Reshaping a nanobody against a PqqD family protein

Our target is a PqqD family protein from Gammaproteobacteria incertae sedis: MKMDLDKTKYFFRIVPFNAEGEQISVIDVLENFSANELDAWLGTVVALADGQHTVQELFDHLGGHYEAGPPESFETTLGSVFDRLLEAEVIRLGDEQVELPEYLAVPFNLQERETAIESMVSDGYITQEHLTKH

Our binder starts as this nanobody: QVQLQESGGGLVQAGGSLRLSCAASGSDLSVIIMGWYRQAPGKQRELVAAILINDKAVYANSVKGRFTISRDNAANTVYLQMNSLKPEDTAVYYCNVLALTSGGIIYEYWGQGTQVTVSS

Folding the sequences together gives this model.
Amino acid sequence: MKMDLDKTKYFFRIVPFNAEGEQISVIDVLENFSANELDAWLGTVVALADGQHTVQELFDHLGGHYEAGPPESFETTLGSVFDRLLEAEVIRLGDEQVELPEYLAVPFNLQERETAIESMVSDGYITQEHLTKH
Amino acid sequence: QVQLQESGGGLVQAGGSLRLSCAASGSDLSVIIMGWYRQAPGKQRELVAAILINDKAVYANSVKGRFTISRDNAANTVYLQMNSLKPEDTAVYYCNVLALTSGGIIYEYWGQGTQVTVSS
């Protein structure tokens, strides 16, 4: 992606995620719910991608954790993280707040798996054909 | 360092009520999700309720209408009001917190658990 990031947009997960201690992973529902571990920057953005905040709010929040202000590379680094997550279709941008379904809102590894999968099928998030693939 | 302090468990008769609380403490802590999970003997740990940053609550189907999750953002404390308790609610209840700590690191933390026992 080579377009400027529109920081007025809301950002939100479009895949499930796991949270296990420090490790954030994204779940590939089409590949038998395999977990793909993320580095700390990617994981932080994914964990905060609840649809309730704008990109600018995230930049301000993370930047505020630096006592002397964020380093010069902060904007470029976080911008690159967003580019990677958008290109990988892990997150999406929207004009308004987005309320996530439970299977995207709460860490997947902390949910009752069969109930979450039933909700995904019911919502049309995945199909029964995908589930029989293994 | 983040510490979770759970309280409020105990023995109660069916139809009774309990209120659980869990306070998360640590310097420069921004809580993202707080929740309650439970584990009965011989069963897997299951979600009971979670509260998101926008105060939206999610509940397991088995507790909807009987349990209410709430939070005090200033105190980083989550509460679970449990009404109309049934023997099936007997379990160890665990607090779980997903938080952003100083230095911009995401951490998931578990409490030690508190026993809830509902007698018939």

At the site, the binder's CDR3 loop meets the target from Gly21 to Ile24 and along the helices bearing Thr44 and His65. CDR2 reaches toward target Glu99, Glu102 and Val106, and framework Tyr37 rests on target Leu110. Numbering is sequential along each chain, not an antibody scheme. Every structure and outcome here is computed rather than measured. Each variant is built on the best design so far, which we call the baseline.

1. We begin with I106V in CDR3, where Ile106 touches target Ile24, Thr44 and Ala47. The mutation leaves the predicted hold on the target far tighter, and we keep it. Valine gives up Ile24 but hydrogen-bonds to Thr44 through its backbone, while binder Leu98 and Glu108 gain target Phe17 and Ala19, respectively. The smaller side chain may let the loop settle closer.

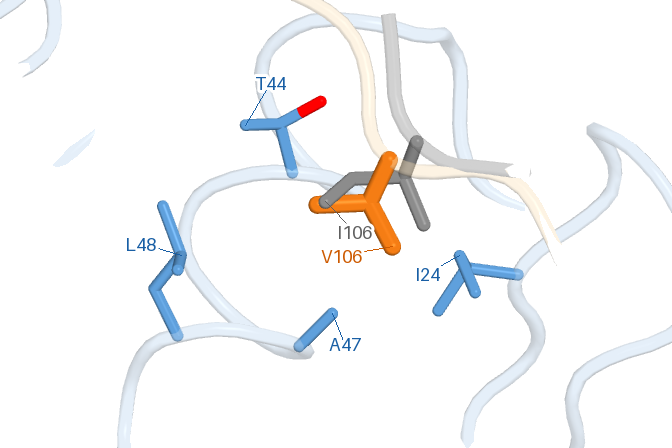
I106V, with the old side chain gray, the new one orange, and target Ile24, Thr44, Ala47 and Leu48 blue. The close-ups each come from a single predicted structure, whose polar contacts are dashed; the description keeps to bonds found in a majority of the models.

2. Next is N96I/L98F/Y107K. In CDR3, Asn96 grazes target Leu110, Leu98 meets Phe17, and Tyr107 lies against Glu22. Relative to the baseline, the modelled variant seems to strongly disfavor complex formation. No reliable arrangement of the complex emerges, so contacts cannot tell us why.

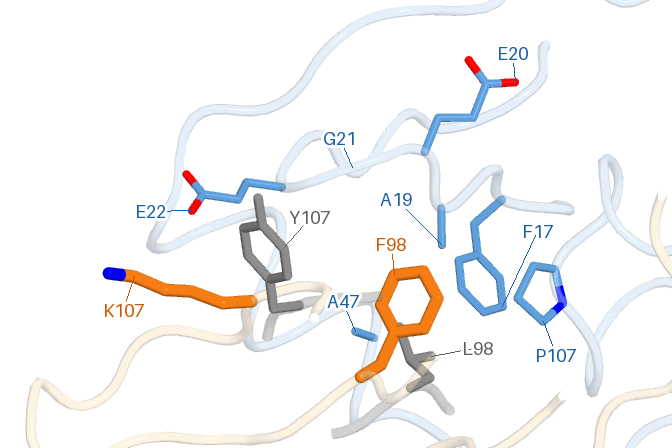
L98F/Y107K, shown with target Phe17, Ala19 and Glu22.

3. K56R changes a CDR2 lysine that forms a salt bridge with target Glu99 and a hydrogen bond to the Leu100 backbone. The computed call is improved binding, and this becomes the baseline. Arginine makes the same contacts, which leaves the gain unexplained, though its broader charged group may fit them better.

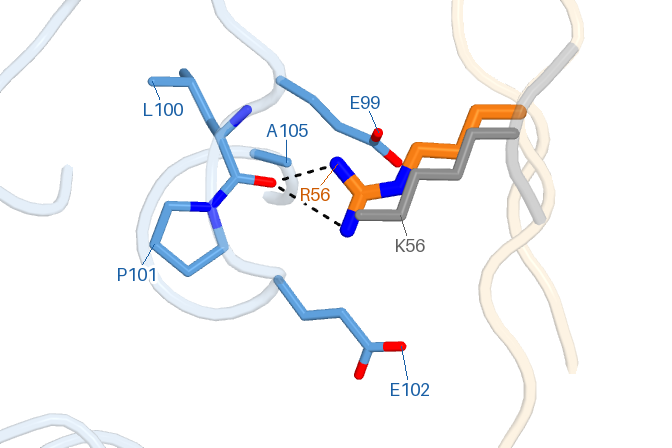
K56R beside target Glu99, Leu100 and Glu102.

4. In S102G/I105P, the CDR3 serine brushes target His65 and the isoleucine rests on Ala40. The pair is predicted to bind better, and both carry forward. Pro105 keeps Ala40, while the Gly102 backbone and binder Asp28 hydrogen-bond to His65. Binder Leu100 loses its packing against that helix. Glycine frees a backbone and proline restrains it, so the loop's shape may be responsible.

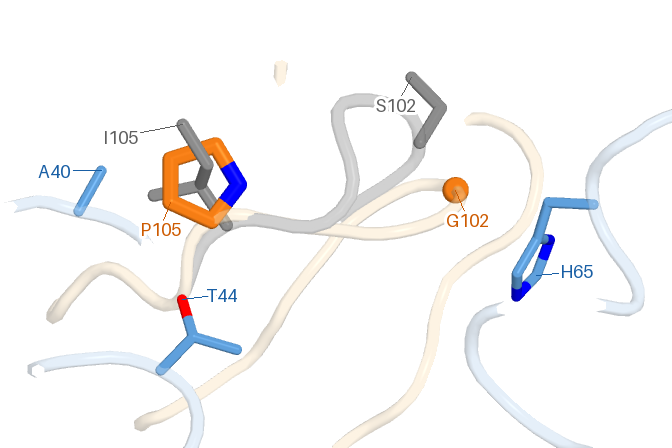
S102G/I105P with target Ala40, Thr44 and His65.

5. Now take I32L/V58F. CDR1 Ile32 touches target Leu48, and CDR2 Val58 touches target Glu102 and Val106. The modelled hold is far looser than the baseline's. Both new residues keep the old partners, so the contacts offer no explanation.

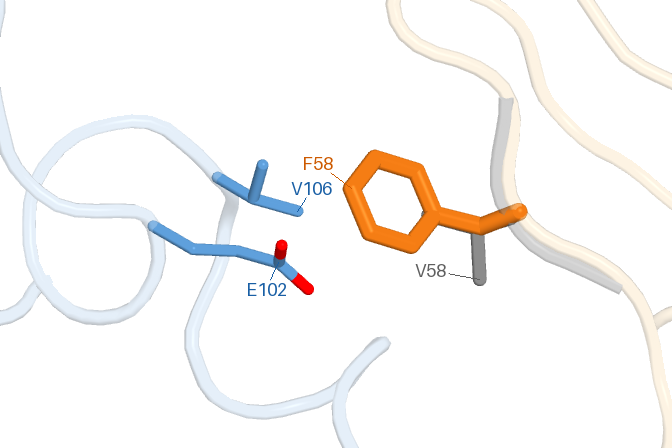
V58F near target Glu102 and Val106, with the old binder laid onto the new pose.

6. V58F alone replaces that same valine beside target Glu102 and Val106. Predicted complex formation seems unaffected, and the baseline stays. The ring adds target Ala105, while binder Asn54 loses a hydrogen bond to Gln52. This points to I32L, alone or combined with Phe58, as the previous variant's problem.

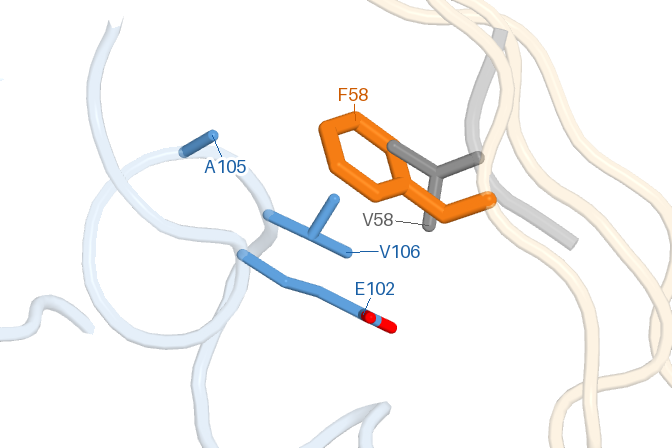
V58F against target Glu102, Ala105 and Val106.

7. S30E/I53D/V58F changes Val58 again, along with CDR1 Ser30, which hydrogen-bonds to target His61, and CDR2 Ile53, which touches target His53. The prediction is improved binding, so we keep all three. Glu30 both bonds to and leans on His61, Phe58 adds Ala105, and binder Ala50 meets target Val106. The added packing may outweigh some lost hydrogen bonds and Asp53's approach to the like-charged target Asp50, but we cannot credit any one mutation.

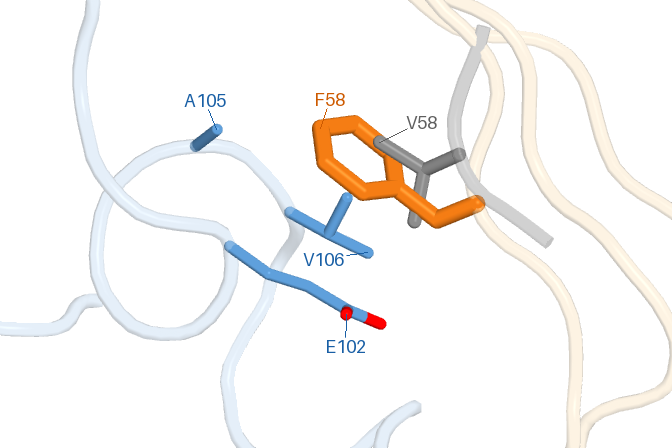
V58F with target Glu102, Ala105 and Val106.

8. Consider N96R/G104D/Y107A in CDR3. Asn96 skims target Leu110, Gly104 has no steady partner, and Tyr107 meets Glu22. We expect about the same binding, and the baseline stands. Arg96 reaches target Pro107 and the Ala19 backbone, Asp104 grazes Trp41, and Ala107 retains Glu22. Binder Val106 loses a contact with target Leu48, so gains and losses may cancel.

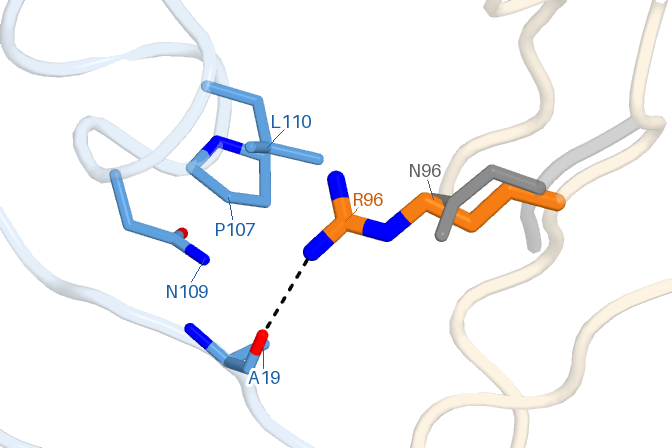
N96R among target Ala19, Pro107 and Leu110.

9. Y107N changes only the tyrosine lying against target Glu22. It leaves the predicted hold about as it was, and is not carried forward. Asparagine touches Glu22 too, suggesting that the aromatic ring is dispensable.

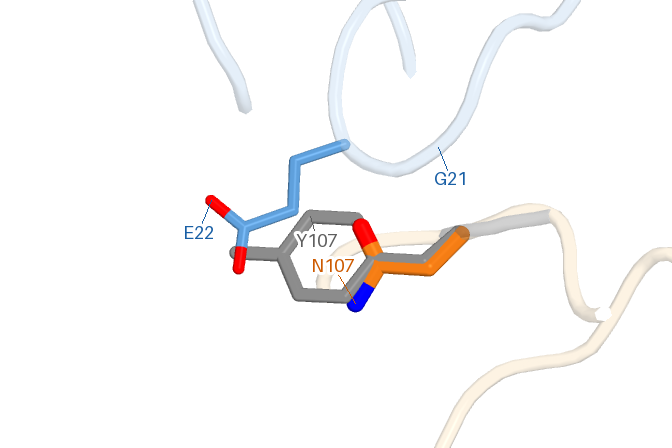
Y107N beside target Gly21 and Glu22.

10. N54D/L98E alters CDR2 Asn54, now only brushing target Gln52, and CDR3 Leu98, which rests on Phe17. In the calculation, the pair seems to heavily disfavor complex formation. There is no trustworthy structure to inspect. Burying a charge against Phe17 could be costly, but we cannot separate the two mutations.

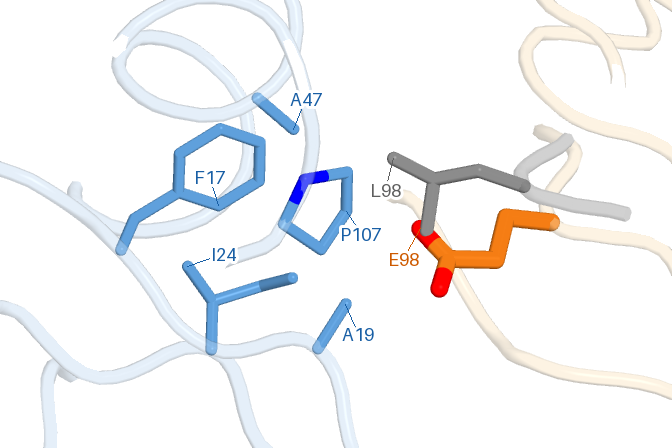
L98E with target Phe17, Ala19 and Ile24.

11. A50F/F58N/G103L spans two loops. Binder Ala50 touches target Val106, Phe58 covers Glu102, Ala105 and Val106, and Gly103 skims Trp41, Leu62 and His65. The computed call is greatly weakened binding. Phe50 meets target Glu102 and Val106, Leu103 meets Leu62, His65 and Tyr66, and Asn58 keeps only Glu102, with a hydrogen bond. Lost nonpolar cover at 58, or strain from added bulk, may outweigh the new contacts.

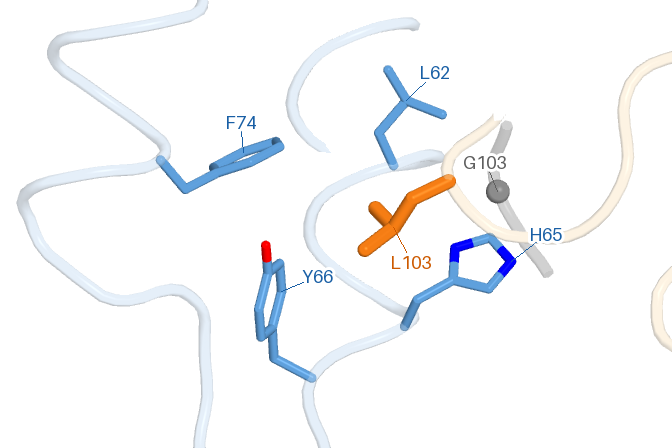
G103L near target Leu62, His65 and Tyr66.

12. F58V/G104F/V106P changes that same ring, the partnerless Gly104, and binder Val106, which touches target Thr44, Ala47 and Leu48 and bonds to Thr44 through its backbone. This variant is predicted to bind far worse. Val58 loses Ala105, Phe104 only grazes Thr44, and Pro106 loses Leu48 and the hydrogen bond. Contacts with target Phe17 and Ala19 also vanish. Proline has no backbone NH and may unseat the loop, though its effect is not isolated.

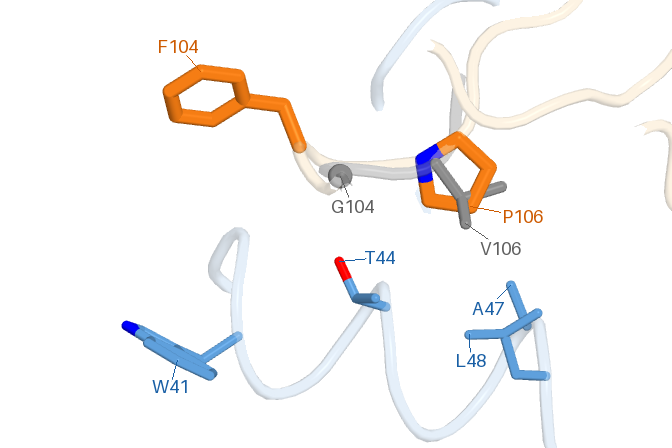
G104F/V106P with target Trp41, Thr44, Ala47 and Leu48.

13. In N54W/F58M/P105V, Asn54 starts at the edge of target Gln52, Phe58 over Glu102, Ala105 and Val106, and Pro105 on Ala40. The expected hold is much looser than the baseline's. Trp54 leans on Gln52, Met58 trades Ala105 for Gln111, and Val105 leaves Ala40 to brush Thr44. Binder Val106 again loses Leu48 and its Thr44 bond, so a disturbed CDR3 may contribute.

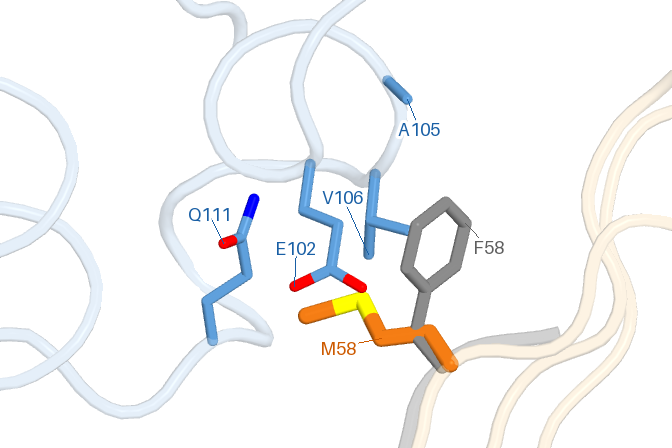
F58M near target Glu102, Ala105, Val106 and Gln111.

14. G104L adds a side chain where CDR3 has no lasting target contact. The modelled mutation seems to disfavor complex formation. Leucine lies against target Trp41 and Thr44, while binder Val106 loses Leu48. With these loop neighbors, accommodating it may cost more than the new packing returns.

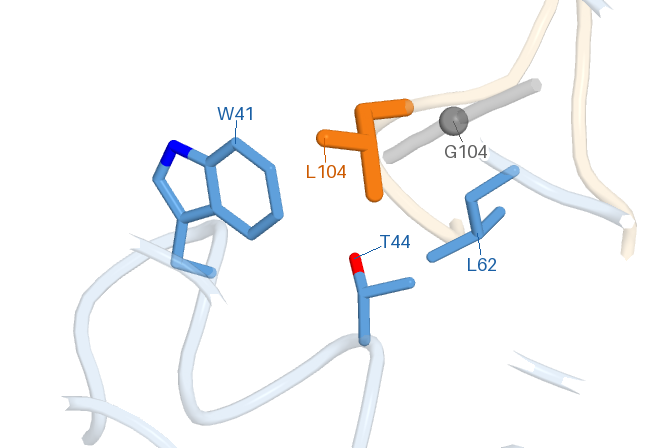
G104L beside target Trp41, Thr44 and Leu62.

15. N96F/V106N replaces the asparagine grazing target Leu110 and the valine seated on Thr44, Ala47 and Leu48. The prediction is sharply weakened binding. Phe96 presses on Leu110, but Asn106 moves to target Gly21 and the Glu22 backbone, and binder Pro105 leaves Ala40. A polar amide probably suits the valine's largely nonpolar seat poorly, although Phe96 may share the blame.

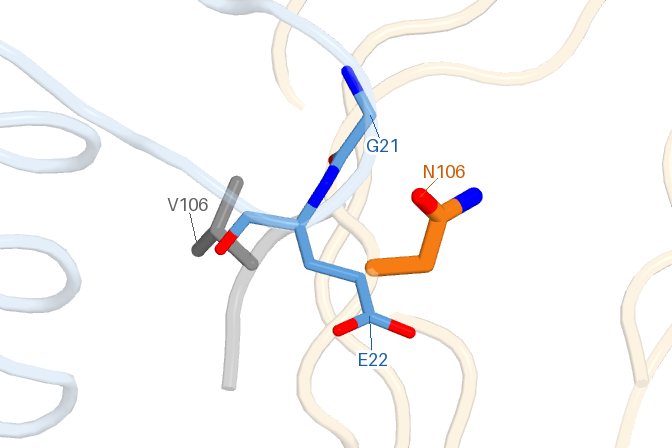
V106N near target Gly21 and Glu22, with the old binder laid onto the new pose.

16. For R56Y/L100W/Y107R, recall that Arg56 bonds to target Glu99 and the target's Leu100 backbone. The binder's own Leu100 brushes Leu62, and Tyr107 meets Glu22. This variant is expected to bind worse. The binder shifts: Tyr56 moves to target Glu102, Val106 and Leu110, Trp100 spreads across the Thr44 and Leu62 helices, and Arg107 hardly reaches Glu22. Losing the salt bridge and the contacts of binder Glu30 and Tyr37 may outweigh the tryptophan's packing.

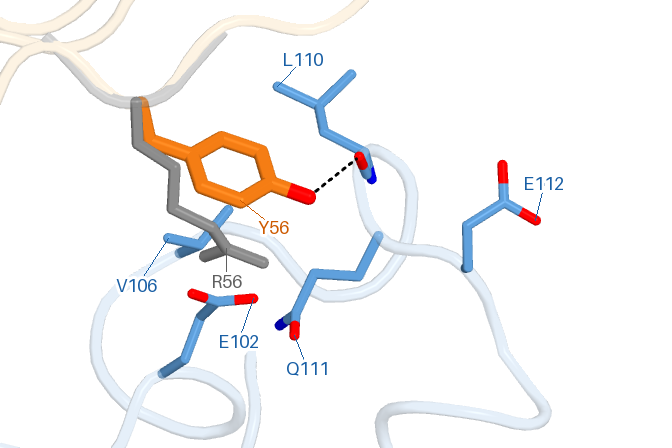
R56Y near target Glu102, Val106 and Leu110, with the old binder laid onto the new pose.

17. G104L/P105R/Y107G changes the uncontacted Gly104, Pro105 on target Ala40, and Tyr107 on Glu22. The predicted hold is tighter, and we adopt all three. Leu104 now nestles against target Leu62, His65 and Tyr66, with a backbone hydrogen bond to Thr44. Arg105 keeps Ala40 and forms a salt bridge with Glu22, which also bonds to binder Tyr109, although binder Val106 loses Leu48. Since G104L alone fares worse, its new neighbors probably let leucine reach a more suitable patch.

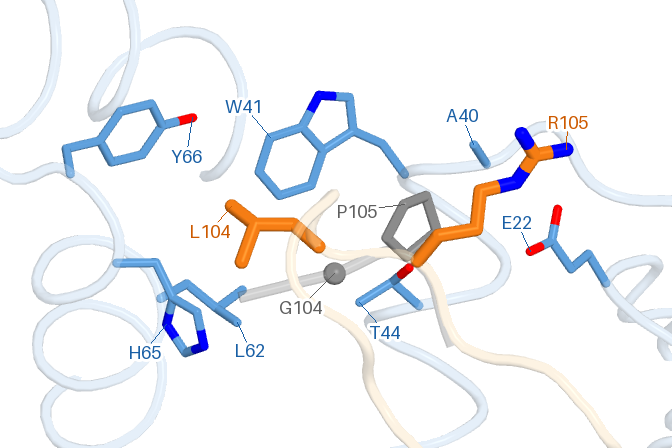
G104L/P105R with target Glu22, Ala40, Thr44, Leu62, His65 and Tyr66.

That variant is our best overall, carrying S30E/I53D/K56R/V58F/S102G/G104L/I105R/I106V/Y107G, and it is predicted to bind far better than the start: QVQLQESGGGLVQAGGSLRLSCAASGSDLEVIIMGWYRQAPGKQRELVAAILDNDRAFYANSVKGRFTISRDNAANTVYLQMNSLKPEDTAVYYCNVLALTGGLRVGEYWGQGTQVTVSS

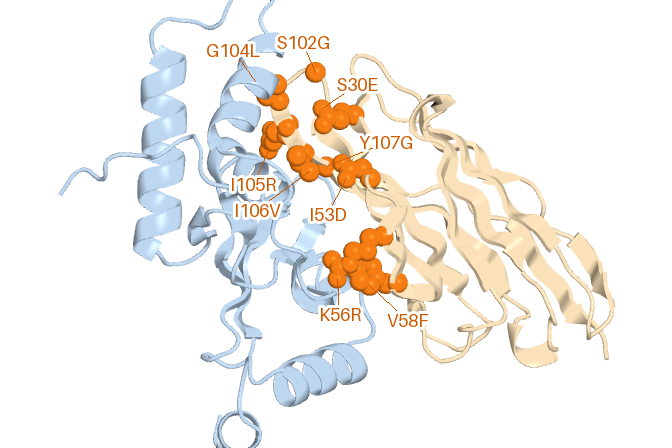
The whole final complex, with the target pale blue, the binder pale orange and side chains that differ from the start as orange spheres.

So what does this target want? The predictions favor a closely seated CDR3, with a small nonpolar valine at 106 against target Thr44 and Ala47, leucine at 98 on Phe17, and the Glu108 backbone paired with Gly21. They favor leucine at 104, facing target Leu62 and Tyr66, when it comes with glycine at 107 and arginine at 105 opposite Glu22. Position 107 itself needs no large side chain.

Outside CDR3, they favor arginine at 56 beside the acidic target Glu99, and keeping isoleucine at 32 on Leu48 and tyrosine at 37 on Leu110. Glu30, Asp53 and Phe58 are favored as a set, with the ring neutral alone.

They argue against enlarging 104 to leucine by itself and, on the evidence of combined mutations only, against leucine at 32, charge or extra bulk at 98, proline or asparagine at 106, and giving up the positive charge at 56. Extra contacts seem to count for little when they unseat the ones already there.